# A minibinder interface on a GntR-family regulator

The target is a GntR-family transcriptional regulator from Sphingobacteriaceae, possibly a single domain: MEFRDNKAIYLQIAEYVCEHILLEKWQADQKIPSVREMAVTLEVNPNTVMRTYELLQNKNIINNKRGIGFFVAEEAVANVKSYRKAQFMEDELPIVFRNIYLLNIDFEELQTRYNTFVKENF

The starting binder has 70 residues: GEEEWSEEENEDAFSFGELMELFKDYSEDKGGVLTLEQAEQFLSIVSGMFANKEEYEKFSAYAKEAVANQ

Predicted structure:
Amino acid sequence: MEFRDNKAIYLQIAEYVCEHILLEKWQADQKIPSVREMAVTLEVNPNTVMRTYELLQNKNIINNKRGIGFFVAEEAVANVKSYRKAQFMEDELPIVFRNIYLLNIDFEELQTRYNTFVKENF
Amino acid sequence: GEEEWSEEENEDAFSFGELMELFKDYSEDKGGVLTLEQAEQFLSIVSGMFANKEEYEKFSAYAKEAVANQ
């Protein structure tokens, strides 16, 4: 996994997990990789994964079952949506909208580009 | 009440030494001195990382004793 320099690694791992849940690659009550497995897969220190899983557990996105591991919470999709939508709308979208306004980008063109992007990436 | 545990051992569990390292890191993040409540929060967070209930109880006793002796 490639990490950006402008955001803490544990938050980027949180985005990775949240995205898998939103795309239904991981579904409610499904076991997710253990802290050890995730650390190996993403080539990160286990304490970074633990910090990520603590965050996601506190948001009721994942839960753990003692002696077994971590699982997608029953209401994970709704909780991920609440968490990520607020951050996106408040922190990212205004920057995008500023460029759309300043460059006179047509919403019809944006719709076309969005449809192509989804087709090519999902 | 009693906490439910899997009868199967967790193959991806951390060793006692690895859990001690994670606990040390957690303590440093909290200013180097933990309350009992913070130690219990740590145990809750990592409860899925123990091989079995015996290993959990062994580490739990260690962590609570460490807090008591600060």

On the target, Ser34 leads into a helix bearing Val35, Arg36 and Glu37. A helical face presents Pro46, Asn47, Met50, Glu54 and Gln57, and a strand and loop supply Asn64 through Gly69. The binder meets these with an N-terminal loop and two helices.

All structures and binding effects here are computed, not measured. Each trial makes swaps in the best binder so far, called the reference.

## The binder's loop and helices

Trial 1 pairs p.Asp12Tyr with p.Phe14Tyr in the loop. Asp12 lies against the like-charged target Glu37, and Phe14 rests on target Arg36 and Pro46. The change seems to hurt predicted binding. The variant cannot be placed reliably, so no contacts explain the loss.

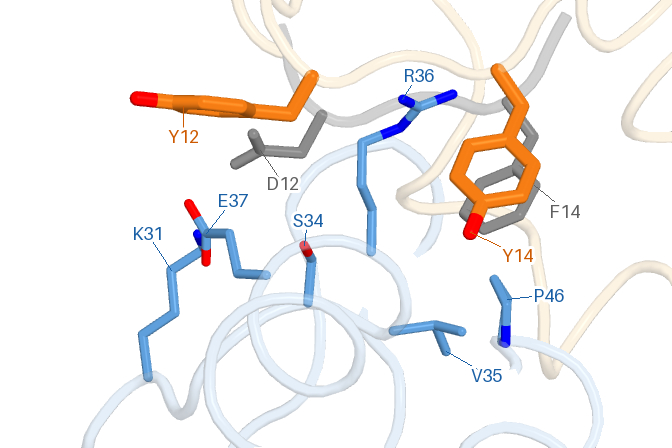
Swaps p.Asp12Tyr and p.Phe14Tyr, with old side chains gray, new ones orange, and target residues including Arg36, Glu37 and Pro46 blue. These views use one predicted model apiece and draw its polar contacts as dashes; the text counts only contacts that most of the models share.

Trial 2 combines p.Trp5Gln and p.Phe14Asp. Loop residue Trp5 leans on target Arg66 and Gly67, and Phe14 on target Arg36 and Pro46. Were the binder to take on both, the expected result would be a loss of binding. No dependable pose emerges, though removing both aromatic rings plausibly costs packing.

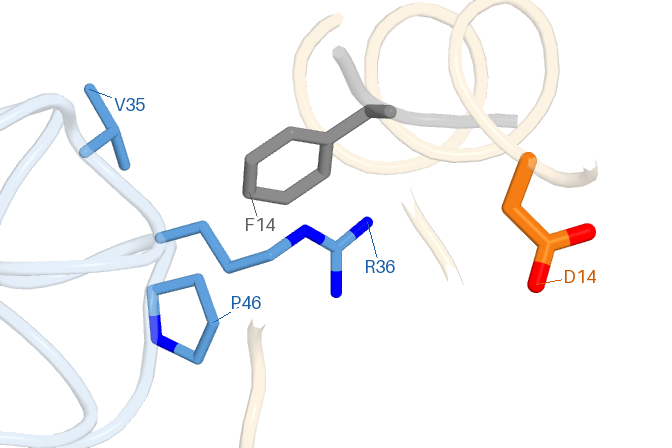
Swap p.Phe14Asp, laid onto the earlier design's pose, near target Val35, Arg36 and Pro46.

Trial 3 makes p.Ile45Leu and p.Met49Arg in helix 2, where Ile45 touches target Glu54 and Met49 touches target Val35. Once these are made, the modelled interaction is undermined. The binding mode is uncertain. Arginine may be unwelcome near target Arg36, but either swap could be responsible.

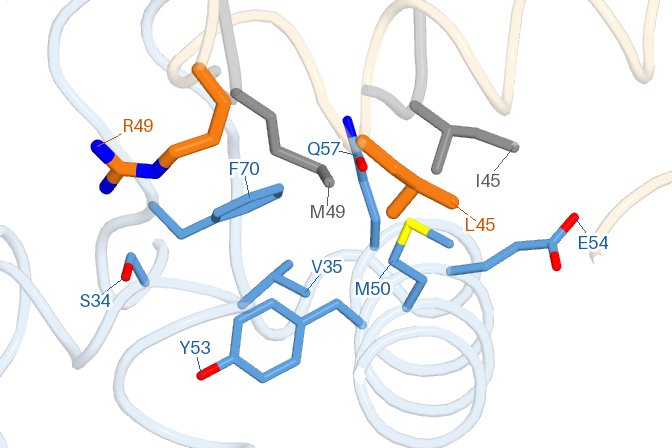
Swaps p.Ile45Leu and p.Met49Arg with target Val35, Met50, Glu54 and Phe70.

Trial 4 applies p.Leu22Phe to a helix 1 residue resting on target Asn47. If we introduce it, what we expect to see is steady binding. The ring reaches target Pro46, Asn47 and Met50, but the broader contact brings no clear gain, and the starting design remains the reference.

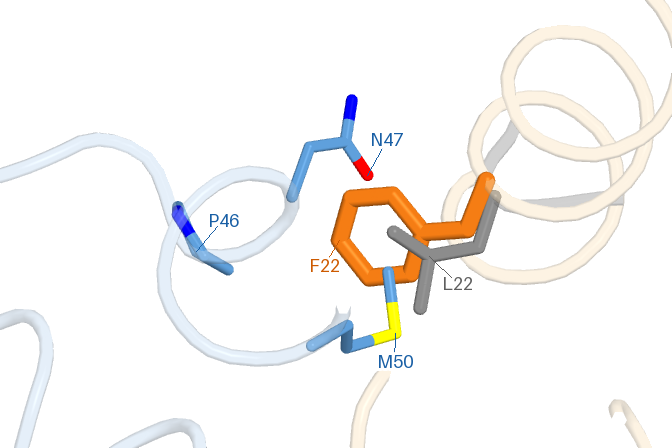
Swap p.Leu22Phe with target Pro46, Asn47 and Met50.

## Along the binder's helix 2

Trial 5 joins p.Phe14Met to p.Ser44Asp. Phe14 covers target Arg36 and Pro46, while Ser44 in helix 2 has a backbone hydrogen bond to target Asn64. The change helps predicted binding, and both swaps enter the reference. Met14 keeps the same partners. Asp44 keeps the backbone bond, adding hydrogen bonds to target Gln57 and Asn64 and a salt bridge to target Arg66. That charge pairing is a plausible cause, although neither swap is tested alone.

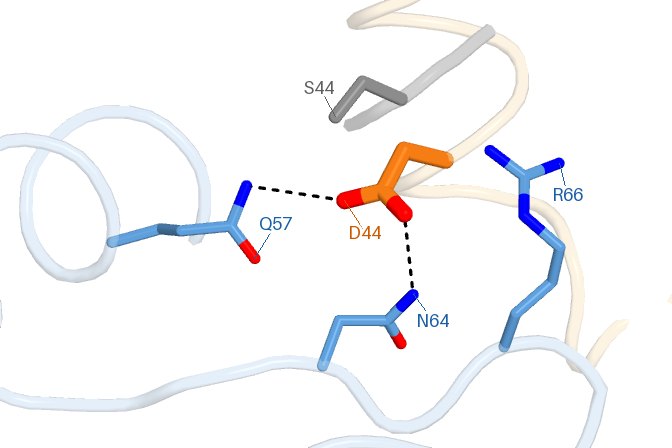
Swap p.Ser44Asp with target Gln57, Asn64 and Arg66.

Trial 6 tries p.Leu43Trp and p.Gly48Met. Leu43 only grazes target Arg66, as Gly48 does target Gly67 and Ile68. The change seems to hurt badly in the prediction. There is no trustworthy pose, so crowding by the larger side chains is only a guess.

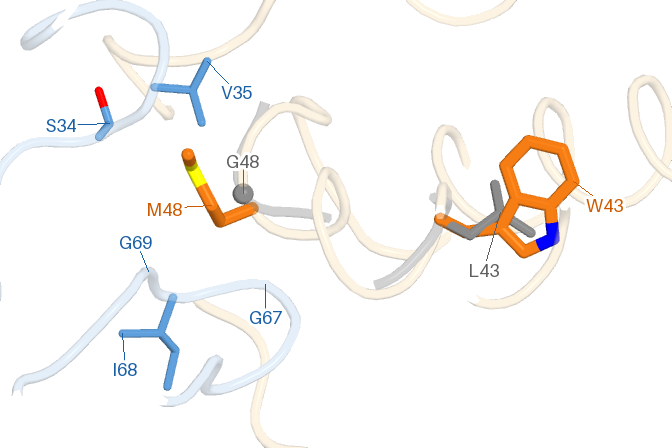
Swaps p.Leu43Trp and p.Gly48Met with target Ser34, Gly67, Ile68 and Gly69.

Trial 7 brings p.Phe42Ser and p.Val46Tyr to positions that both press against target Met50. Were the binder to adopt them, the result would be a predicted loss of binding. The new contacts are unresolved, but shrinking one side chain and enlarging the other may spoil a hydrophobic fit around the methionine.

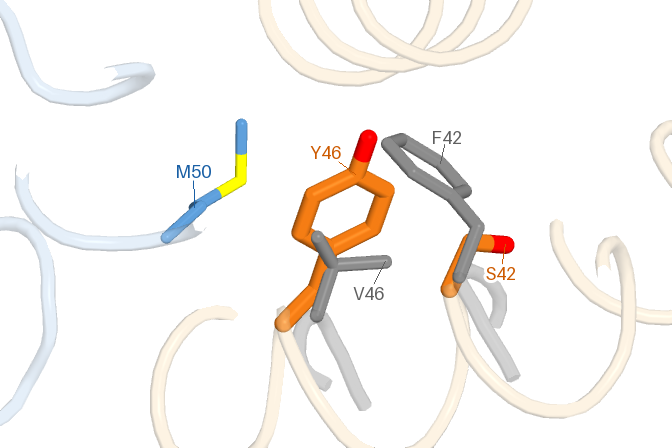
Swaps p.Phe42Ser and p.Val46Tyr with target Met50.

## Around target Ser34

Trial 8 makes p.Met49Asp, replacing the side chain that lies on target Val35. Once it is made, the computed interaction is greatly strengthened, and Asp49 joins the reference. It still touches target Val35 and now hydrogen-bonds to target Ser34 and the backbone of Val35 and Arg36. The first turn of a helix exposes backbone amides, so a short polar side chain probably suits this spot better than a long nonpolar one.

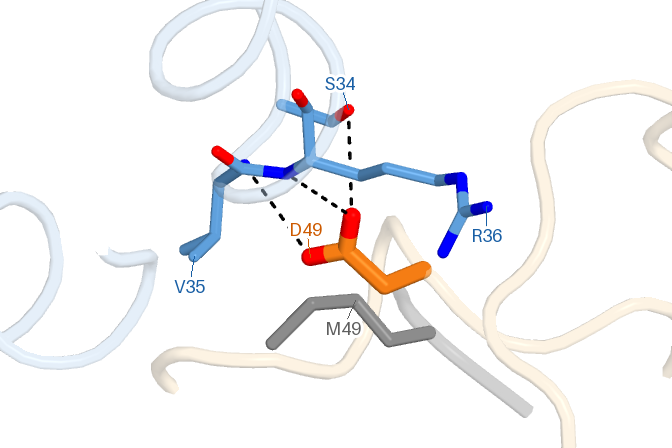
Swap p.Met49Asp with target Ser34, Val35 and Arg36.

Trial 9 combines p.Asp44Ser and p.Asp49Met. Asp44 engages target Asn64 and Arg66, and Asp49 target Ser34 through Arg36. If we introduce both, what we expect is much looser binding. Ser44 bonds to target Asn64 but has no salt bridge, and Met49 merely rests on target Val35. Given trial 8, position 49 probably accounts for much of the loss.

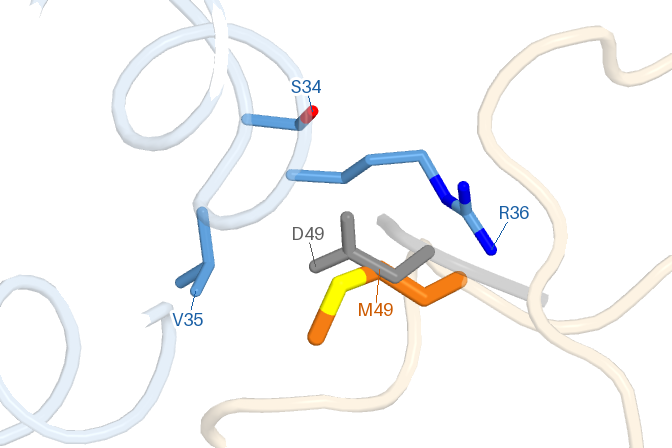
Swap p.Asp49Met with target Ser34, Val35 and Arg36.

Trial 10 pairs p.Asp25Gly with p.Gly48Glu. Asp25 in helix 1 brushes target Asn47, and Gly48 skims target Ser34, Ile68 and Gly69. The change helps modelled binding, and both swaps carry forward. Gly25 remains marginal, whereas Glu48 settles against target Ser34, Ile68 and Gly69 and forms a salt bridge with target Lys31. These gains may outweigh repulsion from nearby target Glu37, though Gly25 could also contribute.

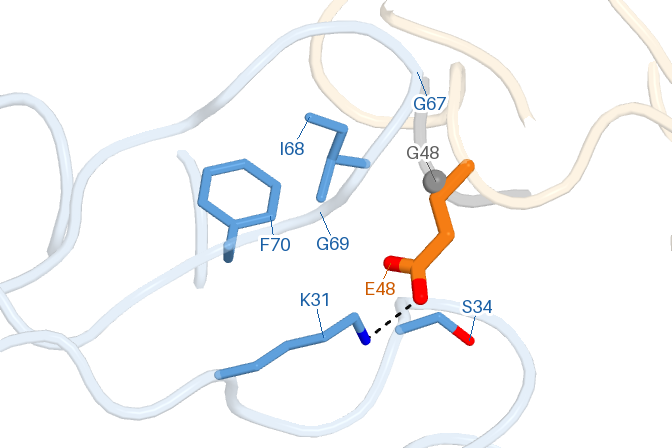
Swap p.Gly48Glu with target Lys31, Ser34, Ile68 and Gly69.

## The target's helices, from Arg36 to Glu54

Trial 11 makes p.Glu18Lys and p.Tyr26Glu in helix 1. Glu18 forms a salt bridge with target Arg36, while Tyr26 lies on target Met50 and Glu54, hydrogen-bonding to the latter. The change seems to hurt predicted binding severely. Lys18 loses the bridge and scarcely reaches target Pro46, and Glu26 puts negative charge beside target Glu54. Lost packing and repulsion are likely causes.

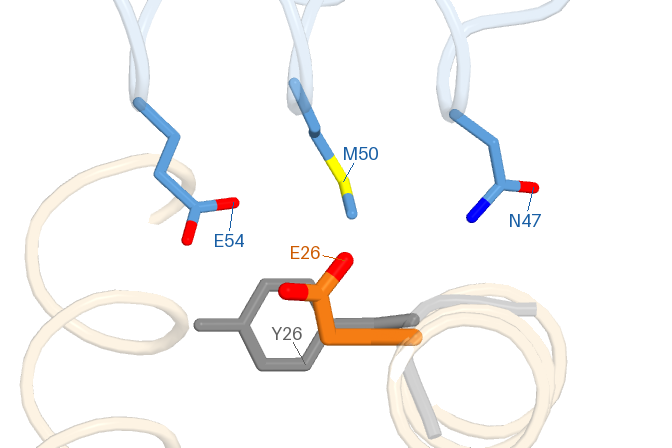
Swap p.Tyr26Glu with target Asn47, Met50 and Glu54.

Trial 12 tests p.Glu18Tyr with p.Asp49Asn. Glu18 pairs with target Arg36, and Asp49 bonds to that residue's backbone and to target Ser34. Were the binder to take on both, the result would be little change in computed binding, so the reference stands. Tyr18 rests on target Pro46, and Asn49 makes only faint contact. New contacts from binder Asp12 to target Ser34 and Arg36 may compensate, or being small and polar may suffice at position 49.

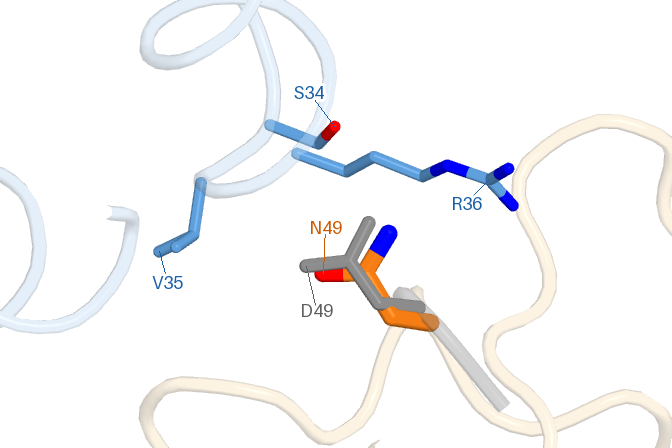
Swap p.Asp49Asn with target Ser34, Val35 and Arg36.

Trial 13 combines p.Met14Leu and p.Asp49Met. Met14 spans target Arg36 and Pro46, and Asp49 bonds to target Ser34 and Arg36. Once these are made, the predicted interaction is sharply undermined. Leu14 retains only target Arg36, and Met49 touches target Val35 and Arg36 without hydrogen bonds. Methionine again looks poorly suited here, though Leu14 may share the blame.

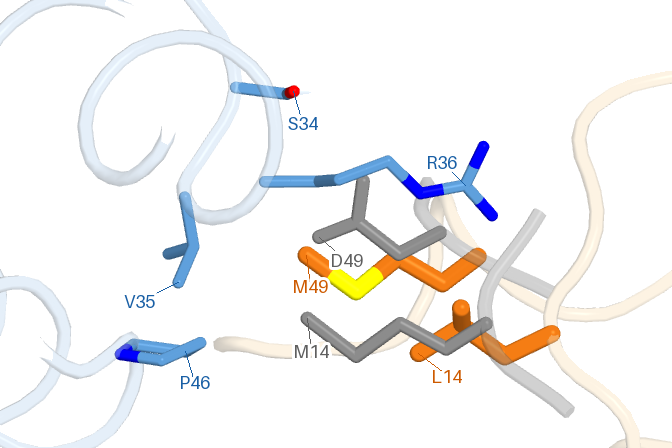
Swaps p.Met14Leu and p.Asp49Met with target Ser34, Val35, Arg36 and Pro46.

## The target's Gly67 loop and Glu54 face

Trial 14 makes p.Ser47Arg in helix 2. Ser47 sits against target Arg66 and hydrogen-bonds to the backbone of target Gly67. If we introduce the swap, what we see in the model is far looser binding. Arg47 touches target Gly67 without that bond, and is probably too long, or too positive, for a place beside target Arg66.

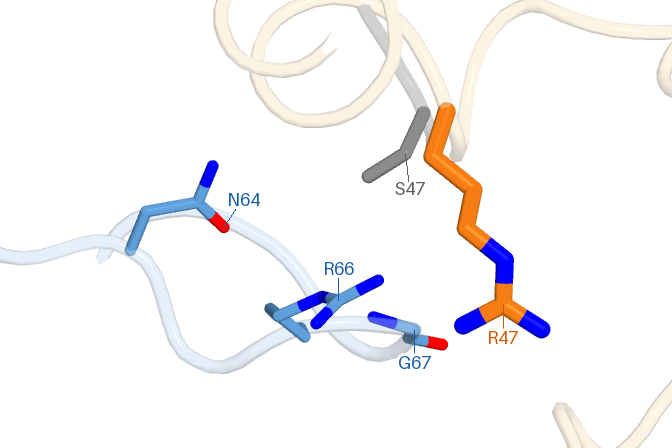
Swap p.Ser47Arg with target Asn64, Arg66 and Gly67.

Trial 15 applies p.Gln41Arg to a helix 2 residue that hydrogen-bonds to target Gln57. The change is about neutral for predicted binding and is not kept. Arg41 instead forms a salt bridge with target Glu54, apparently an even trade.

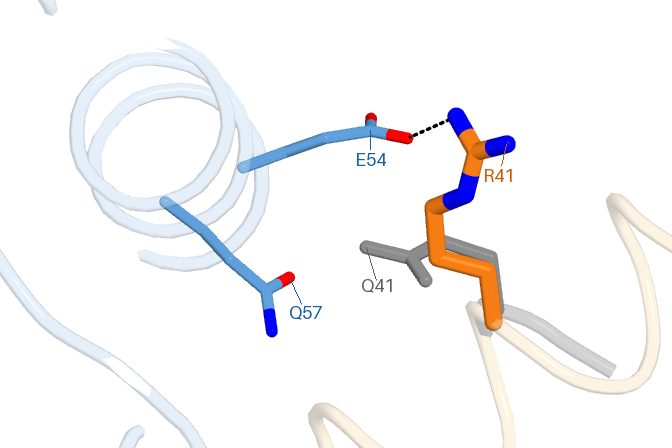
Swap p.Gln41Arg with target Glu54 and Gln57.

Trial 16 pairs p.Asp29Ala with p.Glu48Ile. Asp29 in helix 1 hardly meets target Arg51, while Glu48 pairs with target Lys31 and lies on target Ser34, Ile68 and Gly69. The change seems to hurt computed binding greatly. Ala29 has no stable contact, and Ile48 keeps only target Ile68 and Gly69. The lost salt bridge is a likely cause, though it is not isolated.

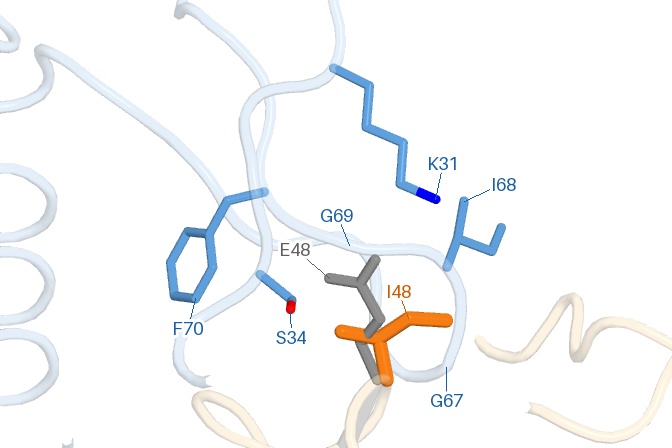
Swap p.Glu48Ile with target Lys31, Ser34, Ile68 and Gly69.

Trial 17 makes p.Ala13Leu and p.Tyr26His. Loop residue Ala13 grazes target Arg36, and Tyr26 engages target Met50 and Glu54. Were the binder to adopt both, the expected result would be a large loss of binding. Leu13 stays peripheral, while His26 keeps target Met50 but loses Glu54, perhaps because its shorter side chain cannot replace the tyrosine hydroxyl.

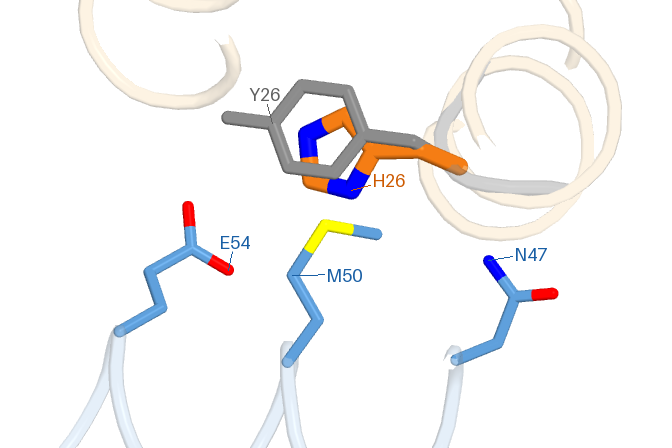
Swap p.Tyr26His with target Asn47, Met50 and Glu54.

## The whole interface

The best design carries p.Phe14Met, p.Asp25Gly, p.Ser44Asp, p.Gly48Glu and p.Met49Asp. It has a confidently modelled interface and is predicted to bind far better than the start.

Its sequence is: GEEEWSEEENEDAMSFGELMELFKGYSEDKGGVLTLEQAEQFLDIVSEDFANKEEYEKFSAYAKEAVANQ

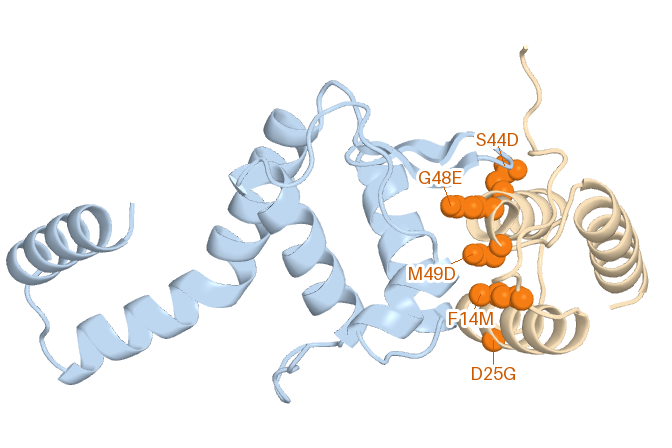
The final complex, with the target pale blue, the binder pale orange, and side chains that differ from the start as orange spheres.

The predictions favor short polar and acidic side chains at the key positions of binder helix 2. The clearest case is Asp49 against target Ser34 and the adjoining backbone, with asparagine tolerated in one paired trial. Paired swaps also support Glu48 facing target Lys31 and Asp44 facing target Arg66. Position 47 appears to want a small hydrogen-bonding residue.

They also favor keeping binder Phe42, Val46 and Tyr26 around target Met50, with the tyrosine reaching target Glu54, and methionine or phenylalanine at binder position 14. Binder positions 22 and 41 tolerate phenylalanine and arginine, respectively. The predictions argue against methionine at 49 and arginine at 47 and, from paired swaps only, against arginine at 49, hydrophobic side chains at 48, and glutamate or histidine at 26.